Designing a nanobody against a SpoIIAA-like protein

The target is a SpoIIAA-like protein from Flavobacteriaceae, possibly a single domain of it.

Target sequence: MCVINKWESEGFIYEASGIVTTDEIIEATEAFYNVPEGFVPRYQIVNALKVEDIYYNPVELVNIAADDLAFSRKYPEMKIALIAKEGPVMDNMMKYLKISWAINNAWEFRVFSSLDAARDWLGLIPA

Starting nanobody: QVQLQESGGGLVQAGGSLRLSCAASGNTISDLDMGWYRQAPGKEREFVAAILVDGFPFYADSVKGRFTISRDNAKNTVYLQMNSLKPEDTAVYYCASLDYRYWGQGTQVTVSS

Folding the sequences together gives this model.
Amino acid sequence: MCVINKWESEGFIYEASGIVTTDEIIEATEAFYNVPEGFVPRYQIVNALKVEDIYYNPVELVNIAADDLAFSRKYPEMKIALIAKEGPVMDNMMKYLKISWAINNAWEFRVFSSLDAARDWLGLIPA
Amino acid sequence: QVQLQESGGGLVQAGGSLRLSCAASGNTISDLDMGWYRQAPGKEREFVAAILVDGFPFYADSVKGRFTISRDNAKNTVYLQMNSLKPEDTAVYYCASLDYRYWGQGTQVTVSS
Repeated sequence: MCVINKWESEGFIYEASGIVTTDEIIEATEAFYNVPEGFVPRYQIVNALKVEDIYYNPVELVNIAADDLAFSRKYPEMKIALIAKEGPVMDNMMKYLKISWAINNAWEFRVFSSLDAARDWLGLIPA
Repeated sequence: QVQLQESGGGLVQAGGSLRLSCAASGNTISDLDMGWYRQAPGKEREFVAAILVDGFPFYADSVKGRFTISRDNAKNTVYLQMNSLKPEDTAVYYCASLDYRYWGQGTQVTVSS
């Protein structure tokens, strides 16, 4: 277990490790939805490079995507970067990405294998 | 190139059923994630249902339990079974690939009271 979340100057980052459960994902999502007063986030980073396994069924991915769509009405210009190593965690993130593309056409979703690649896509790494 | 053609729309009374078909031509769609979207007059296009390449289906909350998406790769076709239809289901229904590259022309579904 370990889902650590924090606000950055322009966005939000989740950092997780070990074995991740449904309850931990729900808590992290709720933290993102509780945007500080006056803050307008541009992105969310989900850094799962240290995650060994995720235990929840695909229906939970659909529920998360539906909640994201409802939230996107307030923040319609959002970029979501999902970061994992190749394997079961990456497969799970790719399935979430496909579901999110179908359901939420307001936000941009991408999967990466490194934090640096994700931050480059977000424009957070100087040339 | 893939071309998508919807069929099966029409006028139906509330509580009734319709089955939409999306026939693909030009290339196979067996390796594409496919879905249905709908647009009512004056409203934005909204997601209805999708089926991934691995066969996993998922639905918008408004149609969950009433609509069923399926695919027949041998016929290069995707289906939407629509049961317990309501007047708010009235819309033009579009078949599409989930990457938004291929769209059908749409088929009208009208549900009367």

The site is mostly helical. It offers nonpolar side chains (P58, V59, V62, L97, I99, W101, A102, I103), positive charges (R73, K95, K98) and N105 in a loop. Both chains are numbered sequentially, without antibody numbering. Every structure and binding effect here is computed, and none is measured.

Swaps are always in the binder. Each variant is compared with the parent sequence, meaning the best design so far.

Problem. What does L52F+D54E+F56I, all in CDR2, do to the starting design?

Solution. The predicted effect is strongly negative, and the variant cannot be placed reliably on the target. In the parent sequence, binder L52 rests against target K95, binder D54 forms a salt bridge with that lysine, and binder F56 covers target P58 and V62. Added bulk, a longer acid or the missing ring could each spoil this fit.

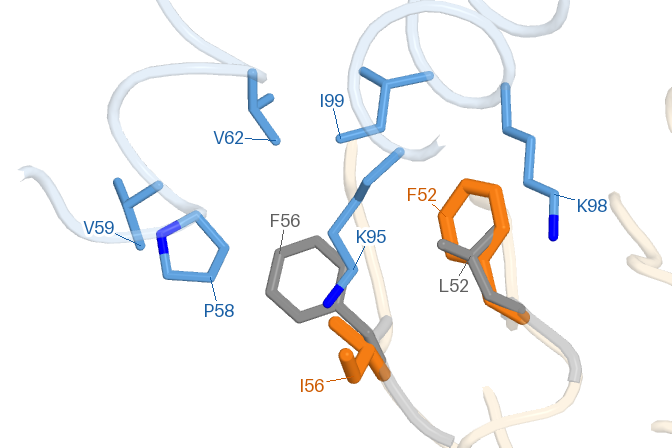
F56I and L52F on the parent pose near target P58, V62 and K95, with old side chains gray, new ones orange and target residues blue. Here and below, any dashes link polar atoms that lie close in one sampled model; the text follows the consensus of the predictions, so the two can differ.

Problem. How does D33I+Y59R+Y100S, with a swap in each CDR, fare?

Solution. It is predicted to be highly deleterious, with no dependable pose. Isoleucine cannot reproduce the salt bridge from binder D33 to target K98, which may matter. The variant also gives up binder Y100, hydrogen-bonded to the backbone of target W101, and binder Y59, which only grazes target V62.

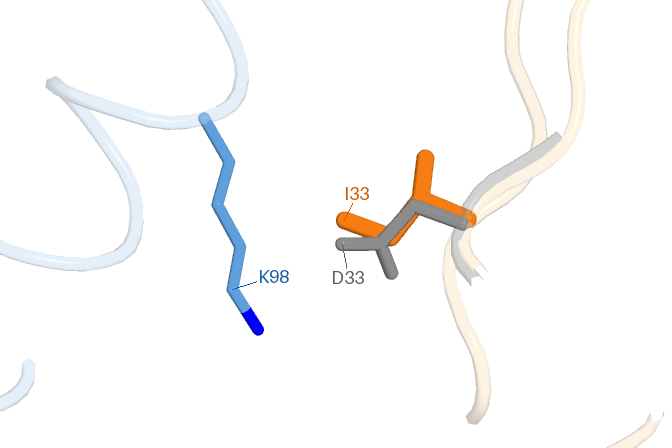
D33I on the parent pose beside target K98.

Problem. What follows from D33S+F56H+L98I?

Solution. A large negative effect is predicted, and the binder's placement becomes uncertain. Serine lacks the charge that paired with target K98, and histidine is a more polar cover for target P58 and V62. The third swap reshapes the leucine that touched target A102. Their shares of the loss cannot be separated.

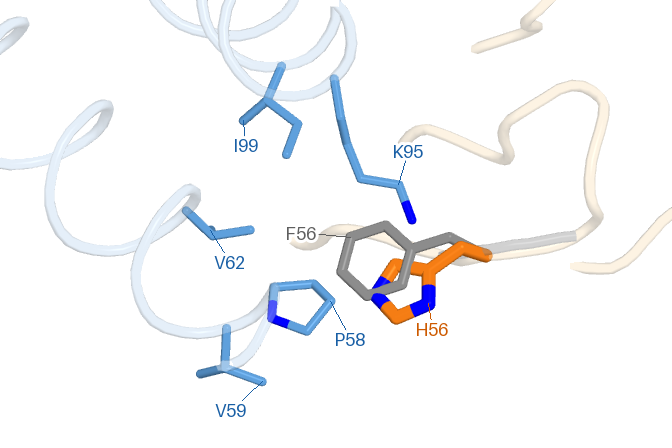
F56H on the parent pose near target P58, V62 and K95.

Problem. What should we expect of D33Y+L52I+Y100M?

Solution. The predicted effect is sharply negative, leaving no trustworthy complex. A bulky neutral ring replaces the acid facing target K98, isoleucine alters the shape that met target K95, and methionine replaces the tyrosine bonded to the backbone of target W101. Lost charge pairing is one plausible cause.

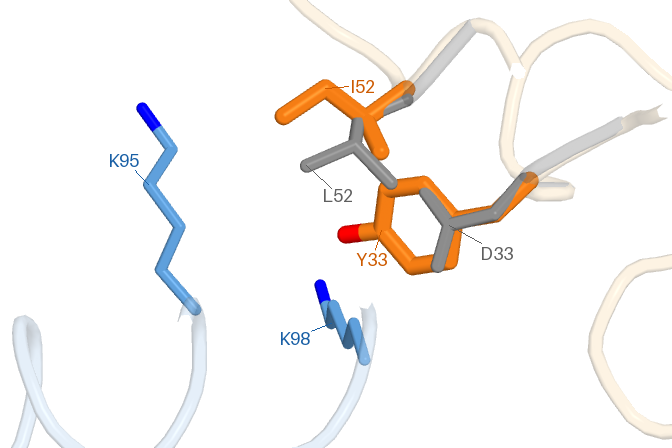
D33Y and L52I on the parent pose beside target K95 and K98.

Problem. Both swaps in D33E+F58Y are chemically conservative. What is their effect?

Solution. They are predicted to be very deleterious, and no reliable pose emerges. Glutamate keeps the charge but may reach too far for target K98. Binder F58 sits among target V62, I99, A102 and I103, a nonpolar patch where tyrosine's hydroxyl might lack room or a partner.

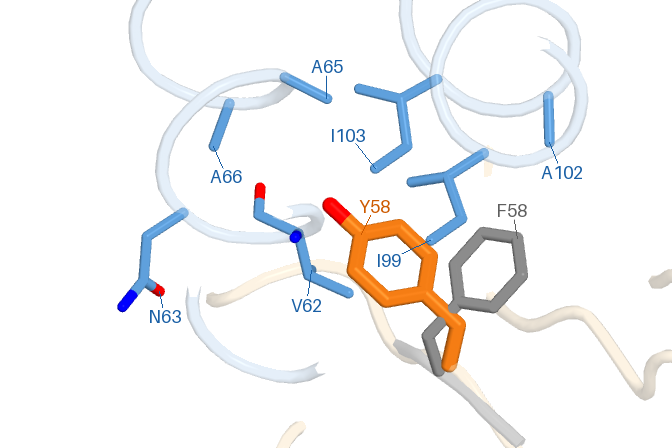
F58Y on the parent pose near target V62, I99, A102 and I103.

Problem. What happens with F56I+L98N?

Solution. The predicted effect is heavily negative, with the binding position unresolved. The ring over target P58 and V62 is gone, and a polar amide replaces the leucine against target A102. Both salt-bridging aspartates remain, which suggests that charge pairing alone cannot hold this interface.

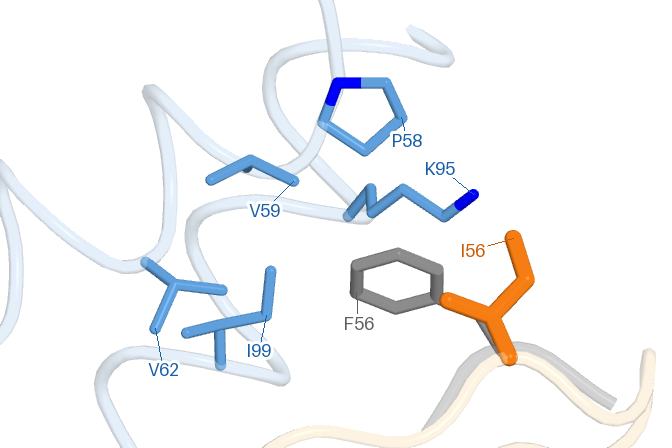
F56I on the parent pose near target P58, V62 and I99.

Problem. How does T28P+L98I, in CDR1 and CDR3, compare?

Solution. It is predicted to be beneficial and becomes the parent sequence. Binder I98 keeps the leucine's contact with target A102 and also reaches target K98. Binder position 28 makes no lasting contact before or after, though proline might stiffen the loop. Either swap could supply the gain, and L98I is evidently tolerable here.

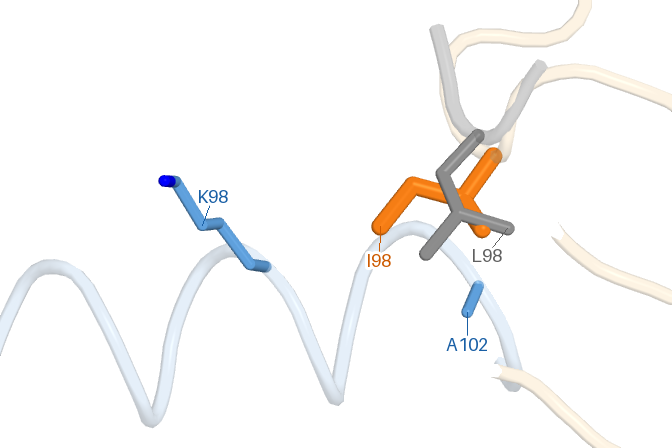
L98I beside target K98 and A102.

Problem. On this new parent sequence, what does D33S+L52T+D54N do?

Solution. Its predicted effect is strongly negative, and the complex cannot be modelled with confidence. Neutral residues replace the acids paired with target K98 and K95, while threonine shortens the leucine that lay against both. Lysine offers a charged tip and a nonpolar stem, and this variant probably serves neither well.

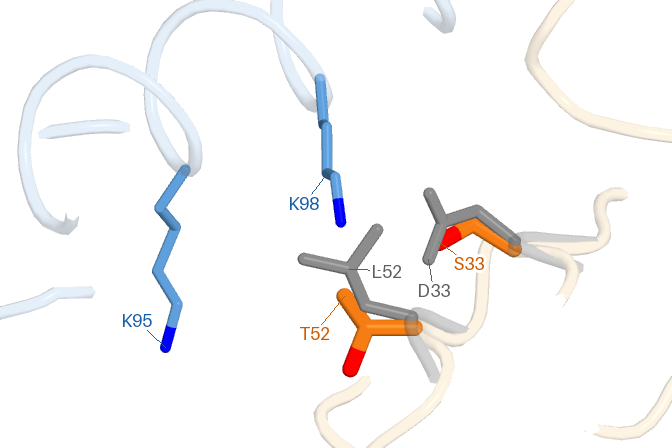
L52T and D33S on the parent pose beside target K95 and K98.

Problem. What comes of A50V+Y100T, in CDR2 and CDR3?

Solution. The pair is predicted to be severely deleterious, without a credible pose. Binder A50 just brushes target A102, so valine may crowd the interface. Binder Y100 had been hydrogen-bonding to the backbone of target W101 and A102 and leaning on target N105. This variant alone cannot tell us which change matters.

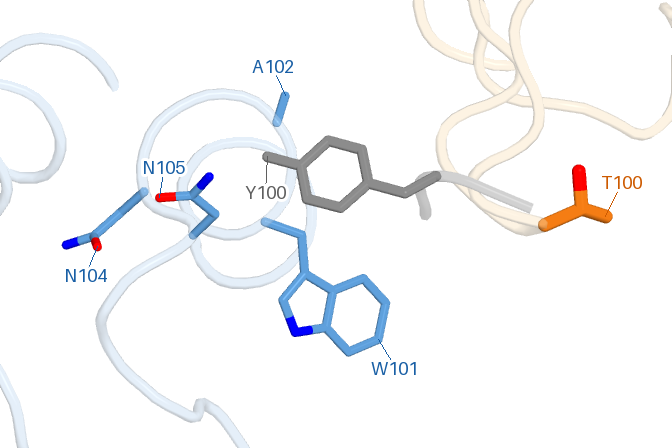
Y100T on the parent pose near target W101, A102 and N105.

Problem. P28T+L52F+I98L+R101F restores two starting residues and adds two phenylalanines. What is the result?

Solution. The predicted effect is negative by a wide margin. Some contacts are new: binder F52 adds target I99 to K95 and K98, binder F101 meets target W101, and binder D99 forms a salt bridge with target K98. But binder L98 only skims target K98 and A102, and the hydrogen bonds from binder Y37 to the target A102 backbone and from binder Y100 to the target W101 backbone disappear. Position 28 stays out of contact. The added bulk may shift the binder away from a better fit.

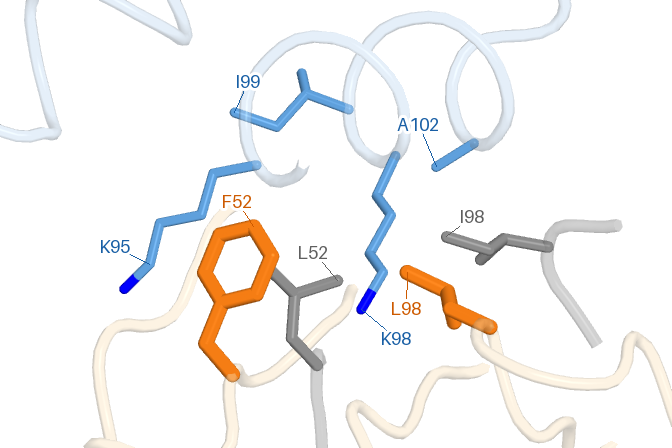
L52F and I98L near target K95, K98, I99 and A102.

Problem. What about P57T+D99V+Y100T+R101G, which mostly rewrites CDR3?

Solution. The predicted effect is positive, and all four swaps are carried forward. Binder D99 had no stable contact, whereas V99 lies against target K98, presumably along its stem. Binder Y37 now also presses on target A102, and binder I98 on target W101. Binder positions 57 and 101 remain out of contact, and T100 gives up the tyrosine's interactions.

Better nonpolar packing may explain the gain, though no swap is isolated. Since Y100T is accepted here, A50V becomes the likelier culprit in the earlier pair, with the caution that the surrounding loop differs.

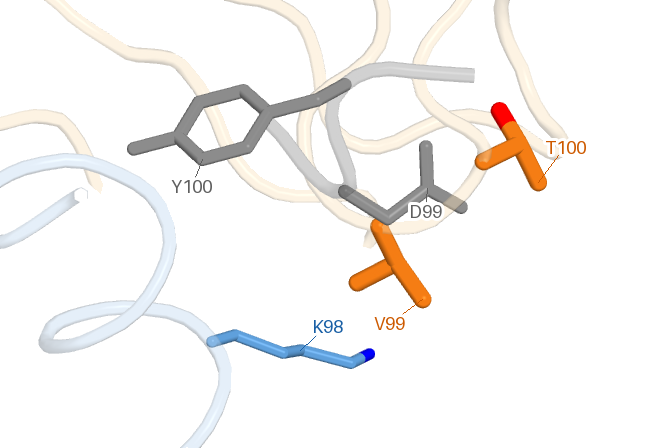
Y100T and D99V near target K98, with the old binder laid onto the new pose.

Problem. What is the effect of D33N+D54G on the updated parent sequence?

Solution. It is predicted to be highly deleterious, and no convincing pose is found. Asparagine keeps roughly the shape of aspartate without its charge, and glycine removes the side chain altogether. Neither can form the salt bridges to target K98 and K95, which suggests that at least one of them is important.

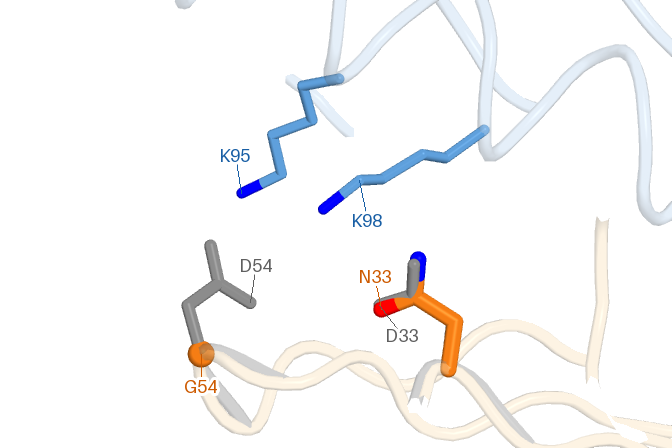
D33N and D54G on the parent pose beside target K95 and K98.

Problem. Where does D33S+F56L+I98V+V99T rank?

Solution. Its predicted effect is very negative, with an undetermined pose. The acid facing target K98 is lost, as is the ring against target P58, V62 and K95. In CDR3, valine offers less surface to target W101 and A102, and threonine puts a hydroxyl where valine met target K98. These losses may add up.

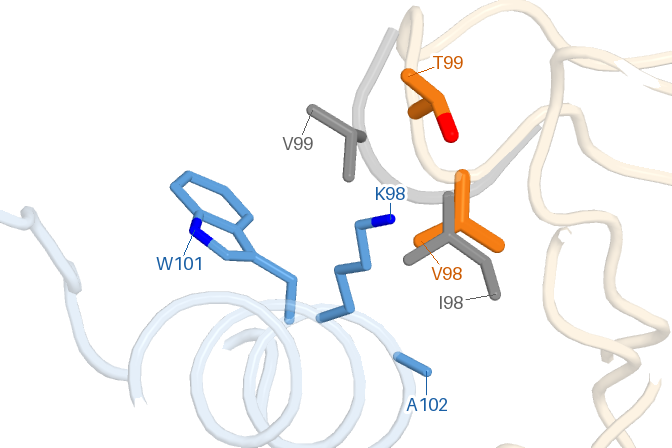
I98V and V99T on the parent pose near target K98, W101 and A102.

Problem. How does F58Y+I98S+V99T, which introduces three hydroxyls, turn out?

Solution. The combination is predicted to be strongly deleterious, and its placement is unreliable. The old side chains all made nonpolar contacts: binder F58 with target V62, I99, A102 and I103, binder I98 with target W101 and A102, and binder V99 with target K98. Burying hydroxyls without partners would be costly, which may explain the result.

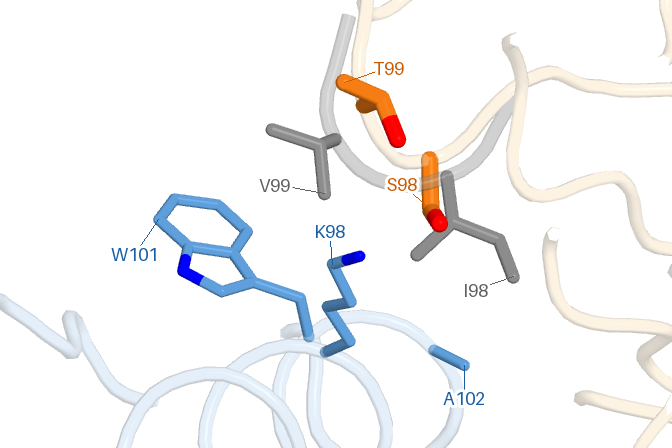
I98S and V99T on the parent pose near target K98, W101 and A102.

Problem. What does F56E+F58L do in CDR2?

Solution. The predicted effect is large and negative, with no settled pose. Glutamate might seem suited to nearby target K95, but the ring it replaces also covers nonpolar target P58 and V62. Leucine stays hydrophobic, yet may underfill the space by target V62, I99, A102 and I103.

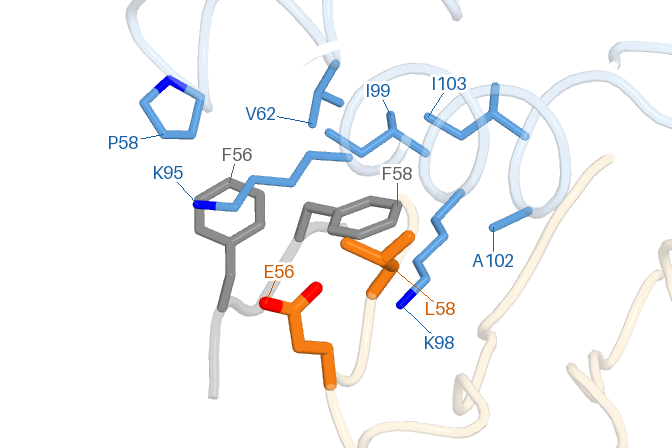
F58L and F56E near target P58, V62, K95, I99, A102 and I103.

Problem. And the milder substitutions D33N+F56L?

Solution. These are predicted to be deeply deleterious, and the binder has no well-defined position. Asparagine forfeits the salt bridge to target K98, while leucine offers a smaller surface to target P58, V62 and K95. Similar shape or similar hydrophobicity appears insufficient for at least one of these positions.

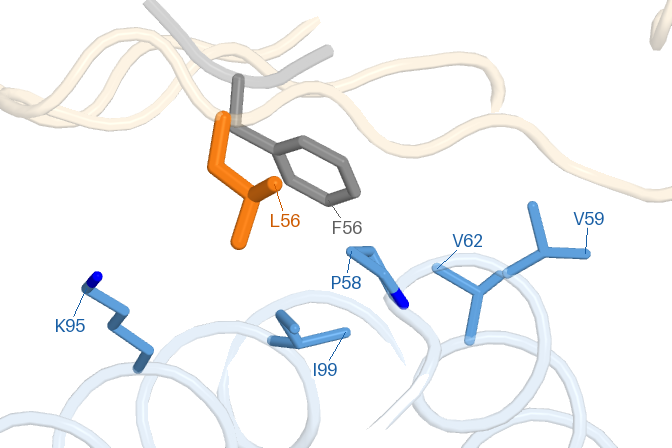
F56L near target P58, V62 and K95.

Problem. What does M34I+V53T+I98L, touching each CDR, produce?

Solution. It is predicted to be beneficial and becomes the parent sequence. Binder L98 meets target W101 and A102, as isoleucine did. Binder position 34 has no persistent contact either way, and T53 gains only a faint one with target K98. These contacts do not explain the gain, but they show that position 98 can take either leucine or isoleucine.

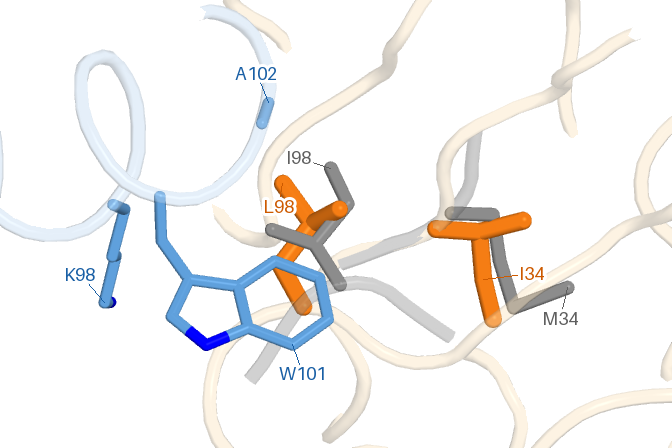
I98L and M34I, with target K98, W101 and A102.

Problem. What is the outcome of L98K+V99F in CDR3?

Solution. The predicted effect is negative, though less drastic than the earlier losses. The binder's new lysine keeps contact with target W101 and A102 and adds hydrogen bonds to the W101 backbone and to target N105. Binder V99 touched target L97, K98 and W101; phenylalanine loses K98, which binder L52 now meets. The new bonds may not repay the cost of partly burying a charge near the target's lysines, or the ring may fit less well than valine.

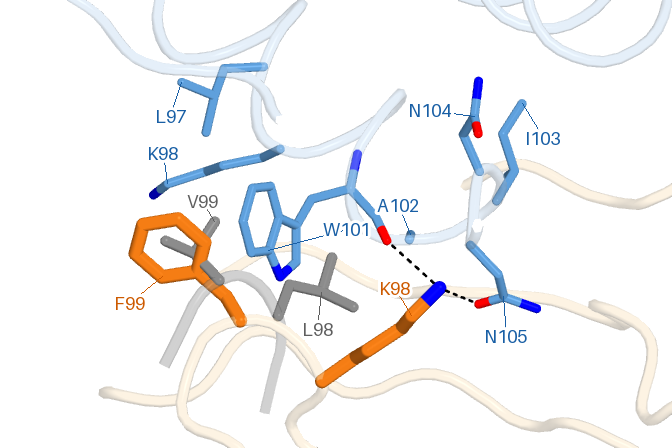
L98K and V99F near target L97, K98, W101, A102 and N105.

The best design overall is therefore the one produced by M34I+V53T+I98L. It differs from the start by T28P+M34I+V53T+P57T+D99V+Y100T+R101G, ranks far above it, and has a confidently predicted interface.

Final nanobody: QVQLQESGGGLVQAGGSLRLSCAASGNPISDLDIGWYRQAPGKEREFVAAILTDGFTFYADSVKGRFTISRDNAKNTVYLQMNSLKPEDTAVYYCASLVTGYWGQGTQVTVSS

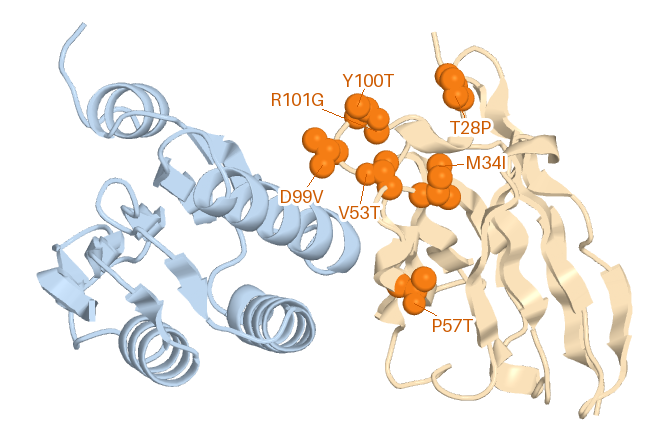
The final complex, with the target pale blue, the binder pale orange and side chains that differ from the start as orange spheres.

What does this target want from a binder? Swaps always came in groups, so the lessons for single positions are inferences. The predictions favor aspartates at binder 33 and 54, paired with target K98 and K95, and leucine at 52 against K95. They favor phenylalanines at 56 and 58 over the nonpolar surface formed by target P58, V62, I99, A102 and I103. The framework contributes too: binder F47 rests on target A102 and I103, and binder Y37 hydrogen-bonds to the A102 backbone.

In CDR3, the predictions favor leucine or isoleucine at 98 against target W101 and A102, and valine at 99 against target L97, K98 and W101. Tyrosine at 100 is dispensable in the rewritten loop. They disfavor replacing either key aspartate or either CDR2 phenylalanine, even conservatively, enlarging binder A50 or L52, and putting polar side chains at binder 98. Extra hydrogen bonds or salt bridges do not by themselves make a better predicted binder.